The target, an archaeal protein containing the C-terminal degradation domain of an oxoglutarate/iron-dependent oxygenase, posed a problem of mixed chemistry. Its site combined strands and loops, with aliphatic and aromatic side chains lying among positive charges, hydroxyls and exposed backbone. A binder had to cover the nonpolar patches while giving partners to the polar groups it took away from water.

Target sequence: MVDFTITSAWYDSAALAAVNEQLTQERVVQLSSFFIEPLGQLPPAKHLKREERPGFAVRTTGPALLTELWHSLLLADWLAQATAAHWELRSCRHECYGPGDYSLLHDSEVGEQRLLLMYDLTEQPQALNGGHNIFSFADGMQTTCNRETGALVLALLAAGDLECMRYVSKLSSGTVRLEHAQFRQSQPITQ

Starting design, a helical minibinder of 64 residues: MSESEKKLEDLFDSIMIELARKGDYSKAKELVELLKEVEELFEAGGPEEIADIAMEILEERFRN

Co-folded model of the target and the binder:
């Protein structure tokens, strides 16, 4: 069984404050070595389905490998400390992008602010050309997150914000592997 | 990777984001197919000018 223990440095009050500040100002943060043990020895993904929607998304997806983590109180409590808000899981999945794959998912629907989490399981990120995430925010800001095994990316997204997977060159010898989870802000119990 | 190839990739990414923001999936599909064709030519040892030609096509067809 994979150990979901968060690296102790990410519980330091200074680290939590820095995460909160960066999410508030930049809306994206990448946290290296988020868990004590790397998750790179997870069992093979099963029930993967090919999505072929040219111009929109060309990729392979399936059930999340880390469902227990995404539903855990451990993660929910850490998110509350890092964001000063409460979040509940809305969806999670496993994503694979091989040579030639991409995603141009435009989140144009009007809705509540969402928290996106992506945990990077890519084994050889240096073997890729492309395959980084591009965040293009409605106000014109843009941020790139490069592949980094064992890193957790947090992104605060709202209507009009775009998260893309940059086209993986078909000359690449690697495959992007991500755990992808979206959270919705829950109402605080203020009676 | 050459300077021209890097410039081509930067231009491609910029146009891809613009098309994704507009929701123009037909044009986004055409753009990706063009890049795949260019990569096939590079793999086959095509001339160095291919990147410059591809950038001209990107500017004419996909910039408004």
């Amino acid at each position: 069984m994979v150990d979901f223990t968060i690296t102790s440095a990410w519980y330091d009050s200074a680290a939590l404050a820095a995460v909160n500040e960066q999410l508030t100002q930049e809306r994206v943060v990448q946290l290296s070595s988020f868990f004590i043990e790397p998750l790179g020895q997870l069992p093979p993904a099963k029930h993967l389905k090919r999505e072929e929607r040219p111009g929109f998304a060309v990729r392979t997806t399936g059930p999340a490998l880390l469902t227990e983590l995404w539903h855990s109180l451990l993660l929910a409590d850490w998110l509350a400390q890092a964001t000063a808000a409460h979040w509940e899981l809305r969806s999670c999945r496993h994503e694979c992008y091989g040579p030639g794959d991409y995603s141009l998912l435009h989140d144009s629907e009007v809705g509540e602010q969402r928290l996106l989490l992506m945990y990077d399981l890519t084994e050889q990120p240096q073997a890729l050309n492309g395959g980084h995430n591009i965040f293009s925010f409605a106000d014109g800001m843009q941020t790139t997150c490069n592949r980094e095994t064992g890193a957790l990316v947090l992104a605060l997204l709202a209507a009009g914000d775009l998260e893309c997977m940059r086209y993986v060159s078909k000359l690449s010898s690697g495959t992007v592997r991500l755990e992808h989870a979206q959270f919705r802000q829950s109402q605080p119990i203020t009676q | 990777m050459s300077e021209s190839e890097k410039k081509l990739e930067d231009l491609f990414d910029s146009i891809m984001i613009e098309l994704a923001r507009k929701g123009d999936y037909s044009k986004a599909k055409e753009l990706v197919e063009l890049l795949k064709e260019v990569e096939e030519l590079f793999e086959a040892g095509g001339p160095e000018e291919i990147a410059d030609i591809a950038m001209e096509i990107l500017e004419e067809r996909f910039r408004n």

The binder presented two helices to the site. At each step a script made one or more replacements in the running best, and the variant was compared with that design. All structures and effects were derived by computation, and none was measured in an experiment.

## Step 1: Y25->W

When the binder carried Y25->W, its predicted affinity held steady. Y25, on the second helix, lay against target G55 and F56, and tryptophan rested on the same residues. Either aromatic ring seemed able to cover this patch, and the tyrosine was kept.

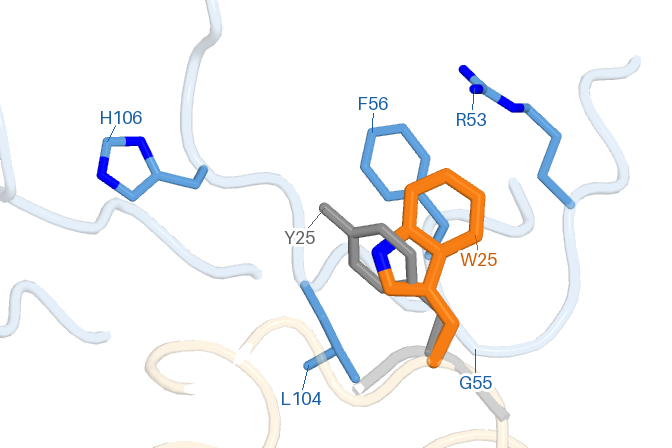
Y25->W beside target G55, F56 and L104, with the old side chain in gray, the new one in orange and the target's residues in blue. Throughout, dashed lines are the polar contacts of just the one model drawn; the description keeps to bonds found in a majority of the models.

## Step 2: E9->V

The predicted effect of E9->V was weaker binding. E9, on the first helix, only grazed target N129 and R166, while valine grazed R166 alone and offered its charged group no polar partner. Farther along the helix, binder I17 and A20 lost touch with target L162, although binder R21 gained that contact and a hydrogen bond to the backbone of target F137. The variant was discarded.

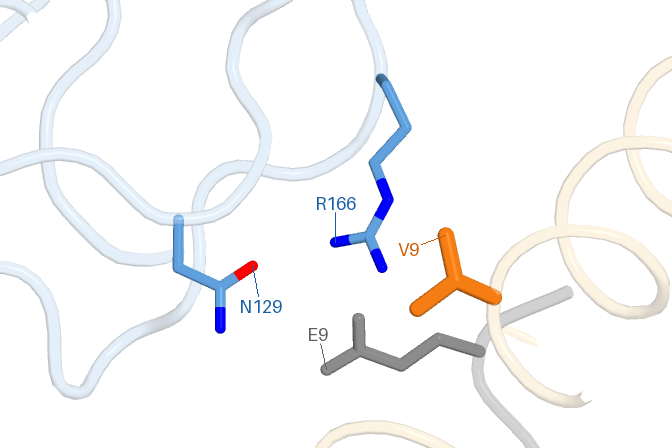
E9->V near target N129 and R166.

## Step 3: I17->Y + V32->I + E39->H

With I17->Y + V32->I + E39->H installed, the binder was predicted to be far inferior, and it could not be placed reliably on the target. I17 had nestled against target I134 and L162, V32 had met target Y102 and Y167, and E39 had hydrogen-bonded to the target loop from Y167 to K170. Crowding or lost hydrogen bonds might have been responsible, but no single replacement could be blamed.

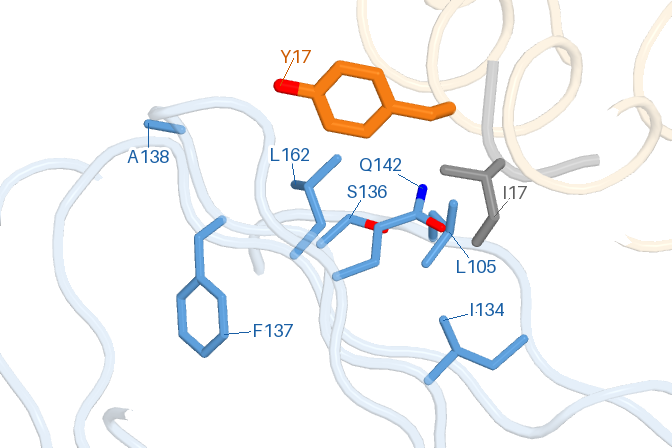
I17->Y among target I134, S136 and L162.

## Step 4: E39->I

The E39->I variant was modelled as binding far less tightly than the running best, with no dependable bound arrangement. From the second helix, E39 had hydrogen-bonded to target Y167, S169 and the backbone of K170. Isoleucine's side chain can form none of these bonds, which suggested that the carboxylate anchored this end of the binder.

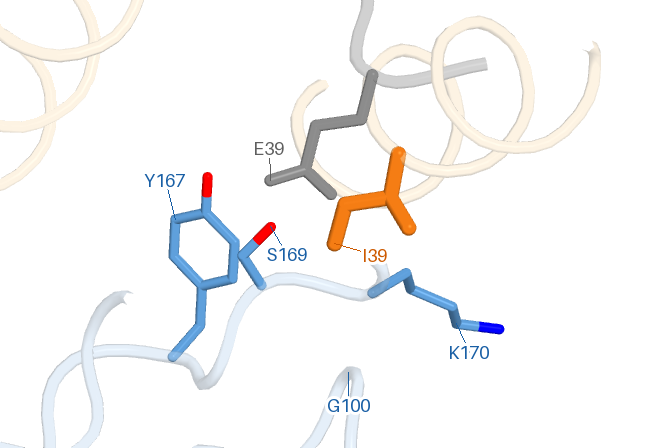
E39->I beside target Y167, S169 and K170.

## Step 5: E9->P + R21->A + K36->R

Taken together, E9->P + R21->A + K36->R appeared to disfavor binding severely in the prediction, which left the binder's position uncertain. Proline risked distorting the first helix, alanine removed the side chain that had hydrogen-bonded to target S136 and G160, and arginine altered the residue lying on target Y167. Their effects could not be separated.

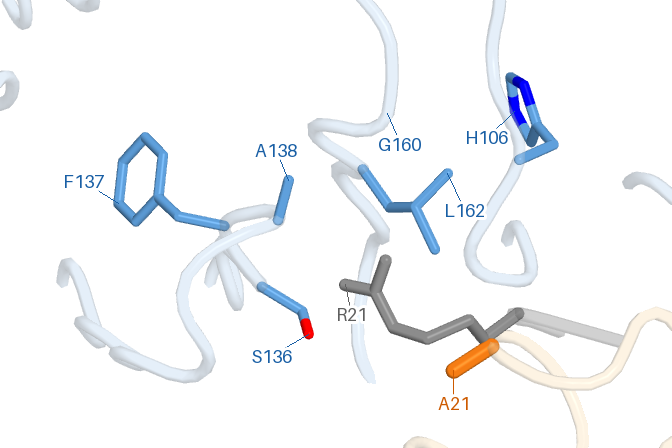
R21->A near target S136, G160 and L162.

## Step 6: R21->Y

R21->Y was computed to be affinity-reducing. Like arginine, tyrosine hydrogen-bonded to target S136 and to the backbone of S136 and G160, and it added contact with target L162. The contacts therefore did not explain the decline, although arginine's charge and flexibility may have suited these backbone groups better than a rigid phenol.

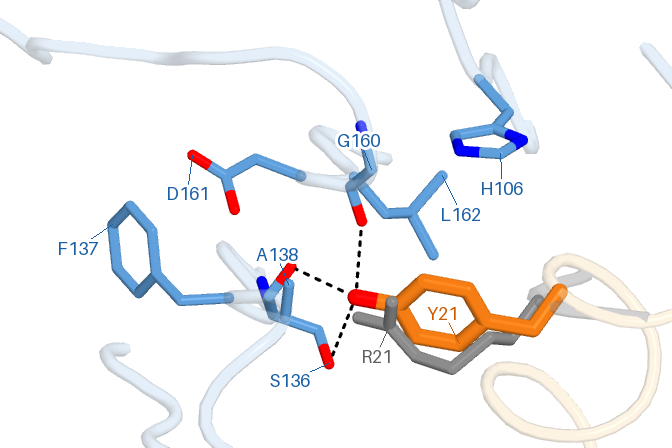
R21->Y beside target S136, G160 and L162.

## Step 7: R21->S

When the binder carried R21->S, its expected affinity fell. Serine was too short to reach target S136 and G160 and merely brushed target L162, from which binder I17 also came away. Polarity without reach seemed insufficient, and the arginine stayed.

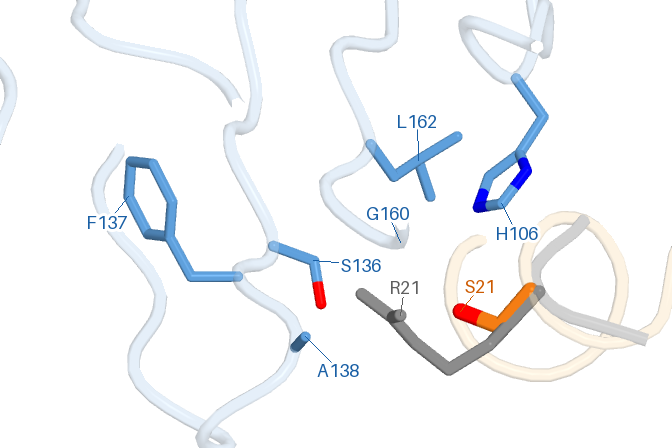
R21->S with target S136, G160 and L162.

## Step 8: F12->W + R21->W + E39->D

The modelled effect of F12->W + R21->W + E39->D was much weaker binding, and no trustworthy complex emerged. The replacements enlarged the ring lying on target R166 and Y167, put a bulky indole where arginine had bonded to target S136 and G160, and shortened the acid facing target S169. The step could not show which mattered most.

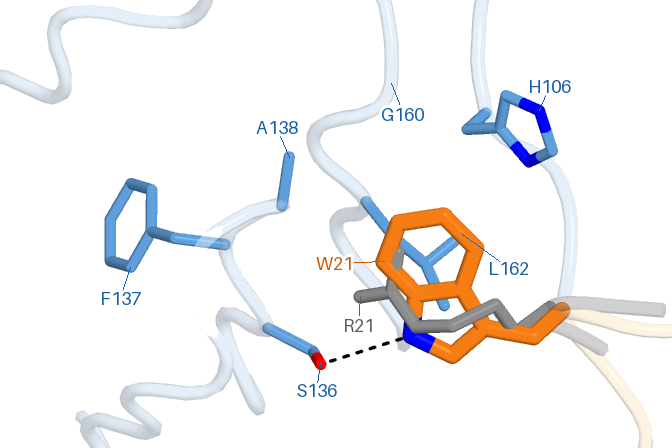
R21->W near target S136, F137, G160 and L162.

## Step 9: D13->S

With D13->S installed, the binder was predicted to be inferior. D13, on the first helix, had formed a salt bridge with target R166, whereas the neutral serine only skimmed target I134. Binder A20 also left target L162, while binder R21 gained a bond to the backbone of target F137. Loss of the charge pair was the simplest explanation, and the aspartate was retained.

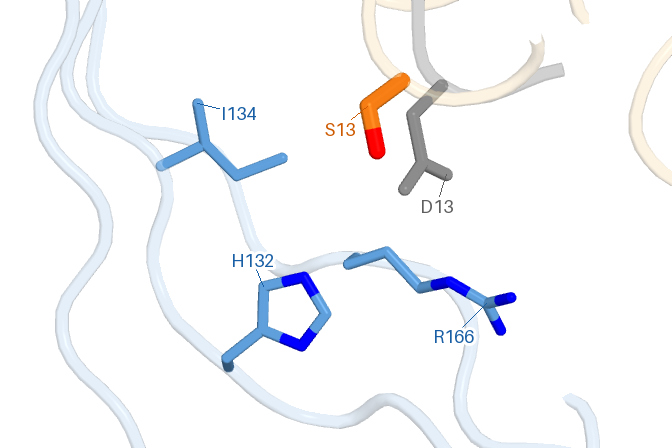
D13->S among target H132, I134 and R166.

## Step 10: D13->S + Y25->D + L35->I

The D13->S + Y25->D + L35->I variant was computed to bind far less tightly than the running best and had no well-defined placement. Besides giving up the salt bridge to target R166, it exchanged the ring on target G55 and F56 for a small acid and reshaped a contact with target Y167. Since D13->S alone had cost less, one or both of the others probably added to the damage.

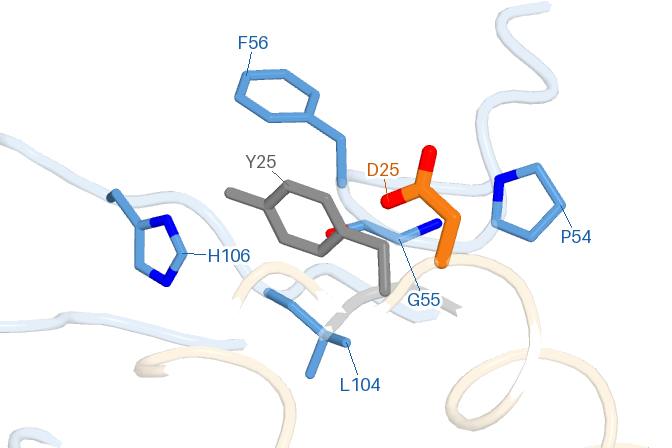
Y25->D near target G55, F56 and L104.

## Step 11: E9->N

Taken on its own, E9->N appeared to favor binding in the model. Where glutamate had made only glancing contact with target N129 and R166, asparagine formed a hydrogen bond to R166. Together with the valine result, this suggested that a well-placed polar group counted for more here than negative charge. The variant became the running best.

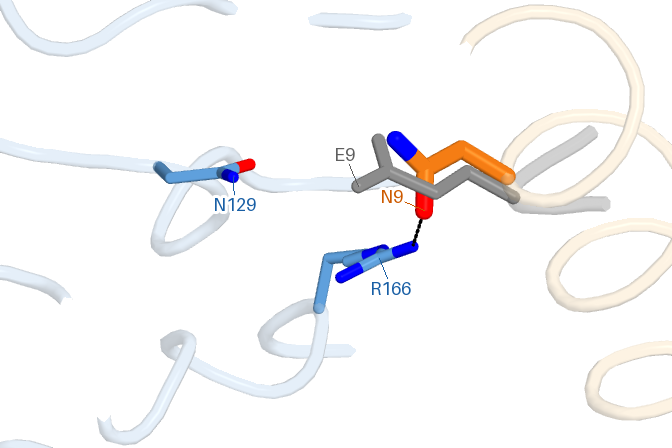
E9->N beside target N129 and R166.

## Step 12: A28->Y

A28->Y was predicted to be strongly affinity-reducing. Alanine, on the second helix, had touched target G55, and tyrosine extended to target Y102 and L104 as well. However, binder M16 lost target L104 and binder I17 lost target C164, even as binder A20 picked up L104. The rigid ring may have wedged the first helix out of position, and it was not kept.

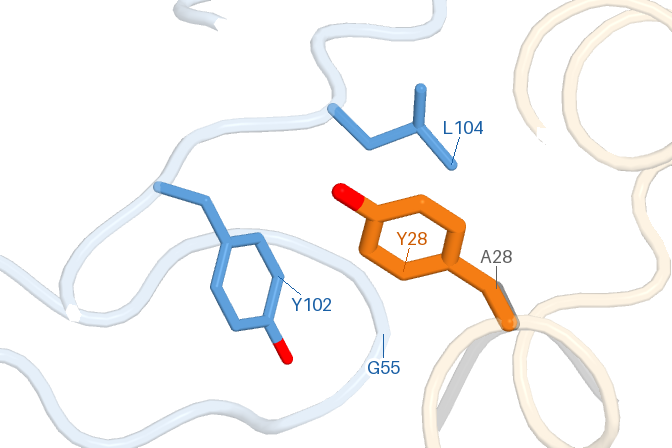
A28->Y among target G55, Y102 and L104.

## Step 13: K29->S + L34->Y + K36->S

When the binder carried K29->S + L34->Y + K36->S, its predicted affinity rose. Position 29 stayed against target P54, position 34 made no lasting target contact in either form, and position 36 shifted from target Y167 to K170. The backbone of binder A20 gained a hydrogen bond to target H106, while binder E39 lost its bond to the K170 backbone. Removing a lysine near target K170 may have eased repulsion, but no replacement was tested alone. All three were carried forward.

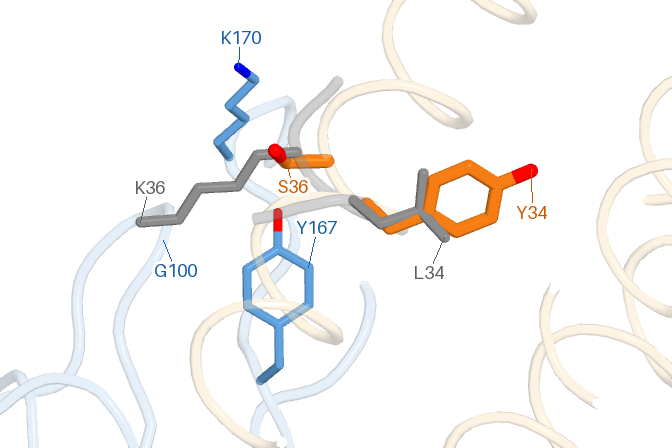
K36->S and L34->Y, shown with target Y167 and K170.

## Step 14: A20->G

The expected effect of A20->G was stronger binding. Position 20, on the first helix, gave up its backbone hydrogen bond to target H106, and glycine only brushed target L105 and L162. Binder D13 and I17 lost contact with target I134, and I17 with target S136, but binder Y25 reached target L104 and binder E39 regained the backbone of target K170. These mixed changes did not clearly explain the gain, though removing the methyl group may have let the helices settle differently. The glycine joined the running best.

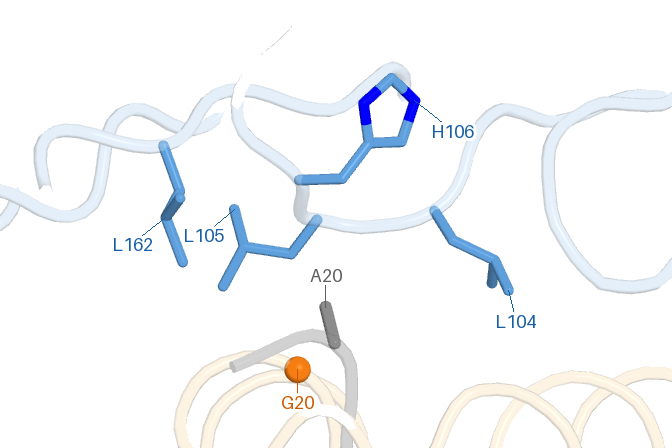
A20->G near target L104, L105, H106 and L162.

## Step 15: F12->M + Y25->V + E39->R

With F12->M + Y25->V + E39->R installed, the binder was expected to be far inferior, and its location on the target was unresolved. Aromatic rings were removed from target R166 and Y167 and from target G55 and L104, and the acid bonded to the loop around target K170 became a base. The charge reversal was a plausible cause, given the result of E39->I, but it was not isolated.

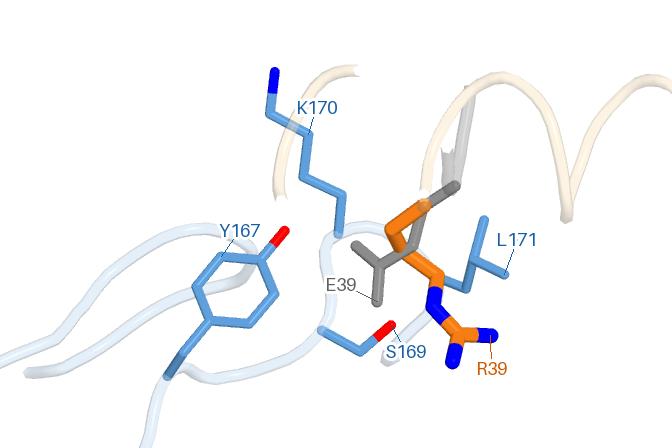
E39->R, laid onto the earlier design's pose, with target Y167, S169, K170 and L171.

## Step 16: M16->L + A28->Q + S29->K

The M16->L + A28->Q + S29->K variant was modelled as binding more tightly than the running best, which it replaced. M16 had by then only grazed target L104, whereas leucine sat against target L105. Glutamine kept alanine's contact with L104 and added both packing on L105 and a hydrogen bond to its backbone. The restored lysine spanned target P54 and G55.

Elsewhere, binder N9 engaged target R166 more fully and binder M1 met target N129, while binder R21 lost a hydrogen bond to target S136 and binder Y25 left G55. Unlike the tyrosine tried earlier, a flexible amide at position 28 could plausibly adapt to the loop, but the credit belonged to the set.

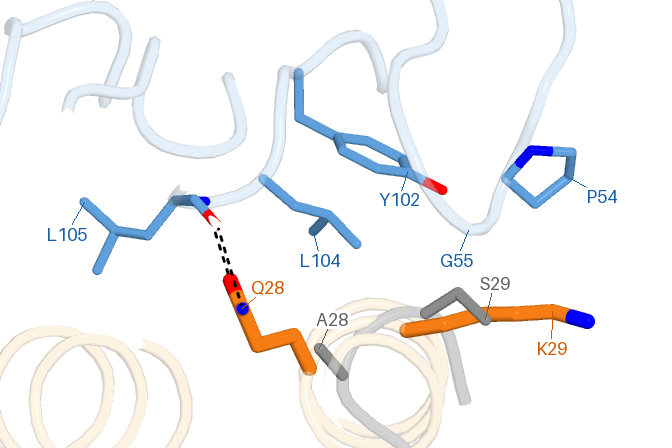
S29->K and A28->Q beside target P54, G55, L104 and L105.

## Step 17: I17->V

Taken on its own, I17->V appeared binding-neutral in the prediction. The smaller side chain kept target L105 and traded target I134 for Q142, while binder L16 lost L105 and binder N9 lost its backbone bond to target R166. Either branched aliphatic residue seemed adequate, and isoleucine remained.

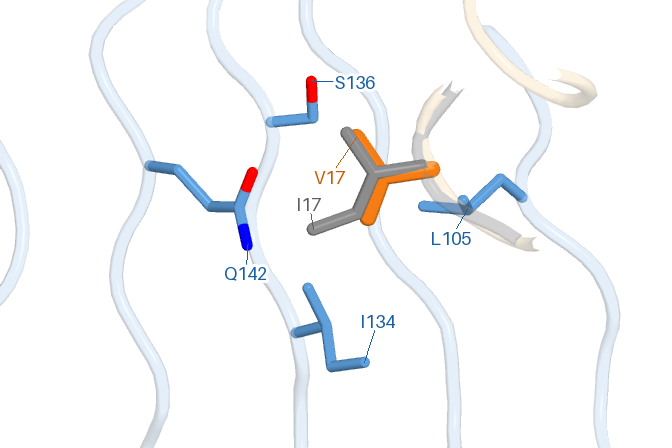
I17->V among target L105, I134 and Q142.

## Step 18: K6->R + L19->I + E39->D

K6->R + L19->I + E39->D was computed to be affinity-neutral and was not adopted. Positions 6 and 19 had no persistent target contact before or after. Aspartate preserved glutamate's hydrogen bonds to target Y167, S169 and the K170 backbone, although it no longer lay against Y167. Binder S36 gained that contact, binder F12 lost it, binder F42 left target L171, and binder N9 lost its backbone bond to target R166.

The carboxylate thus seemed to matter more than its chain length. In hindsight this cast suspicion on the tryptophans of step 8, though the surrounding sequence had since changed.

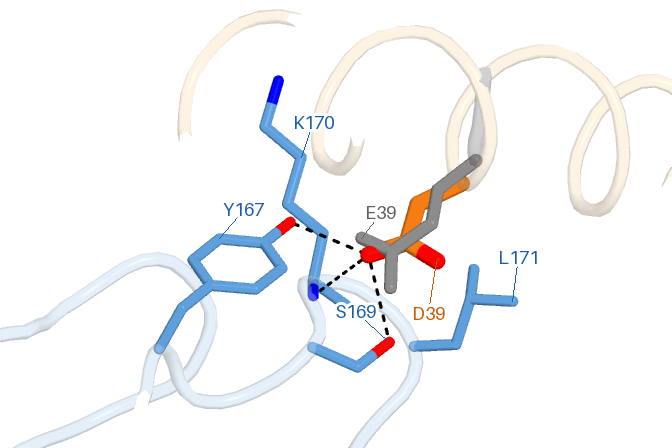
E39->D beside target Y167, S169, K170 and L171.

## The final design and its site

The best design overall came from step 16 and differed from the start by E9->N + M16->L + A20->G + A28->Q + L34->Y + K36->S. It was predicted to bind far better than the starting design, with a confidently modelled interface.

Final sequence: MSESEKKLNDLFDSILIELGRKGDYSKQKELVEYLSEVEELFEAGGPEEIADIAMEILEERFRN

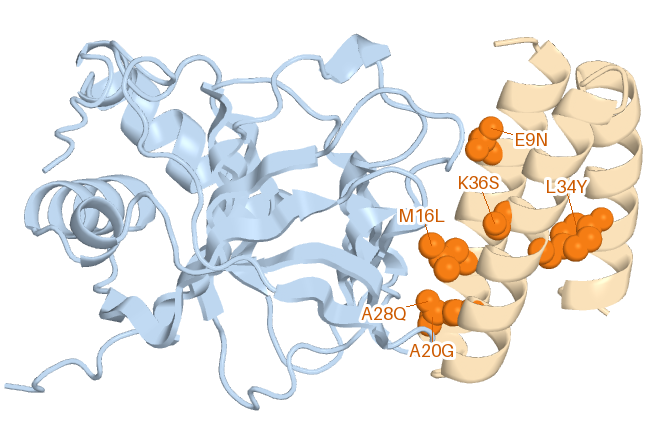
The whole final complex, with the target in pale blue, the binder in pale orange and the side chains that differ from the start as orange spheres.

The predictions favored polar anchors on both helices. Binder position 39 called for a carboxylate, from glutamate or apparently aspartate, facing target Y167, S169 and K170. Target R166 was best served by an acid at position 13 and an asparagine at position 9, and the backbone of target S136 and G160 by arginine at position 21. Binder E40 paired with target K170, although it was never varied.

Between these anchors, the favored designs covered target Y167 with F12, V32 and L35, placed a branched aliphatic residue at position 17 near target L105 and I134, and had an aromatic ring at position 25. Glycine was preferred to alanine at position 20. L16, Q28 and S36 belonged to favorable combinations, with their individual worth unresolved. The predictions argued against nonpolar replacements at positions 9 and 39, giving up D13 or R21, and a bulky ring at position 28, where additional contacts came with a much poorer modelled complex.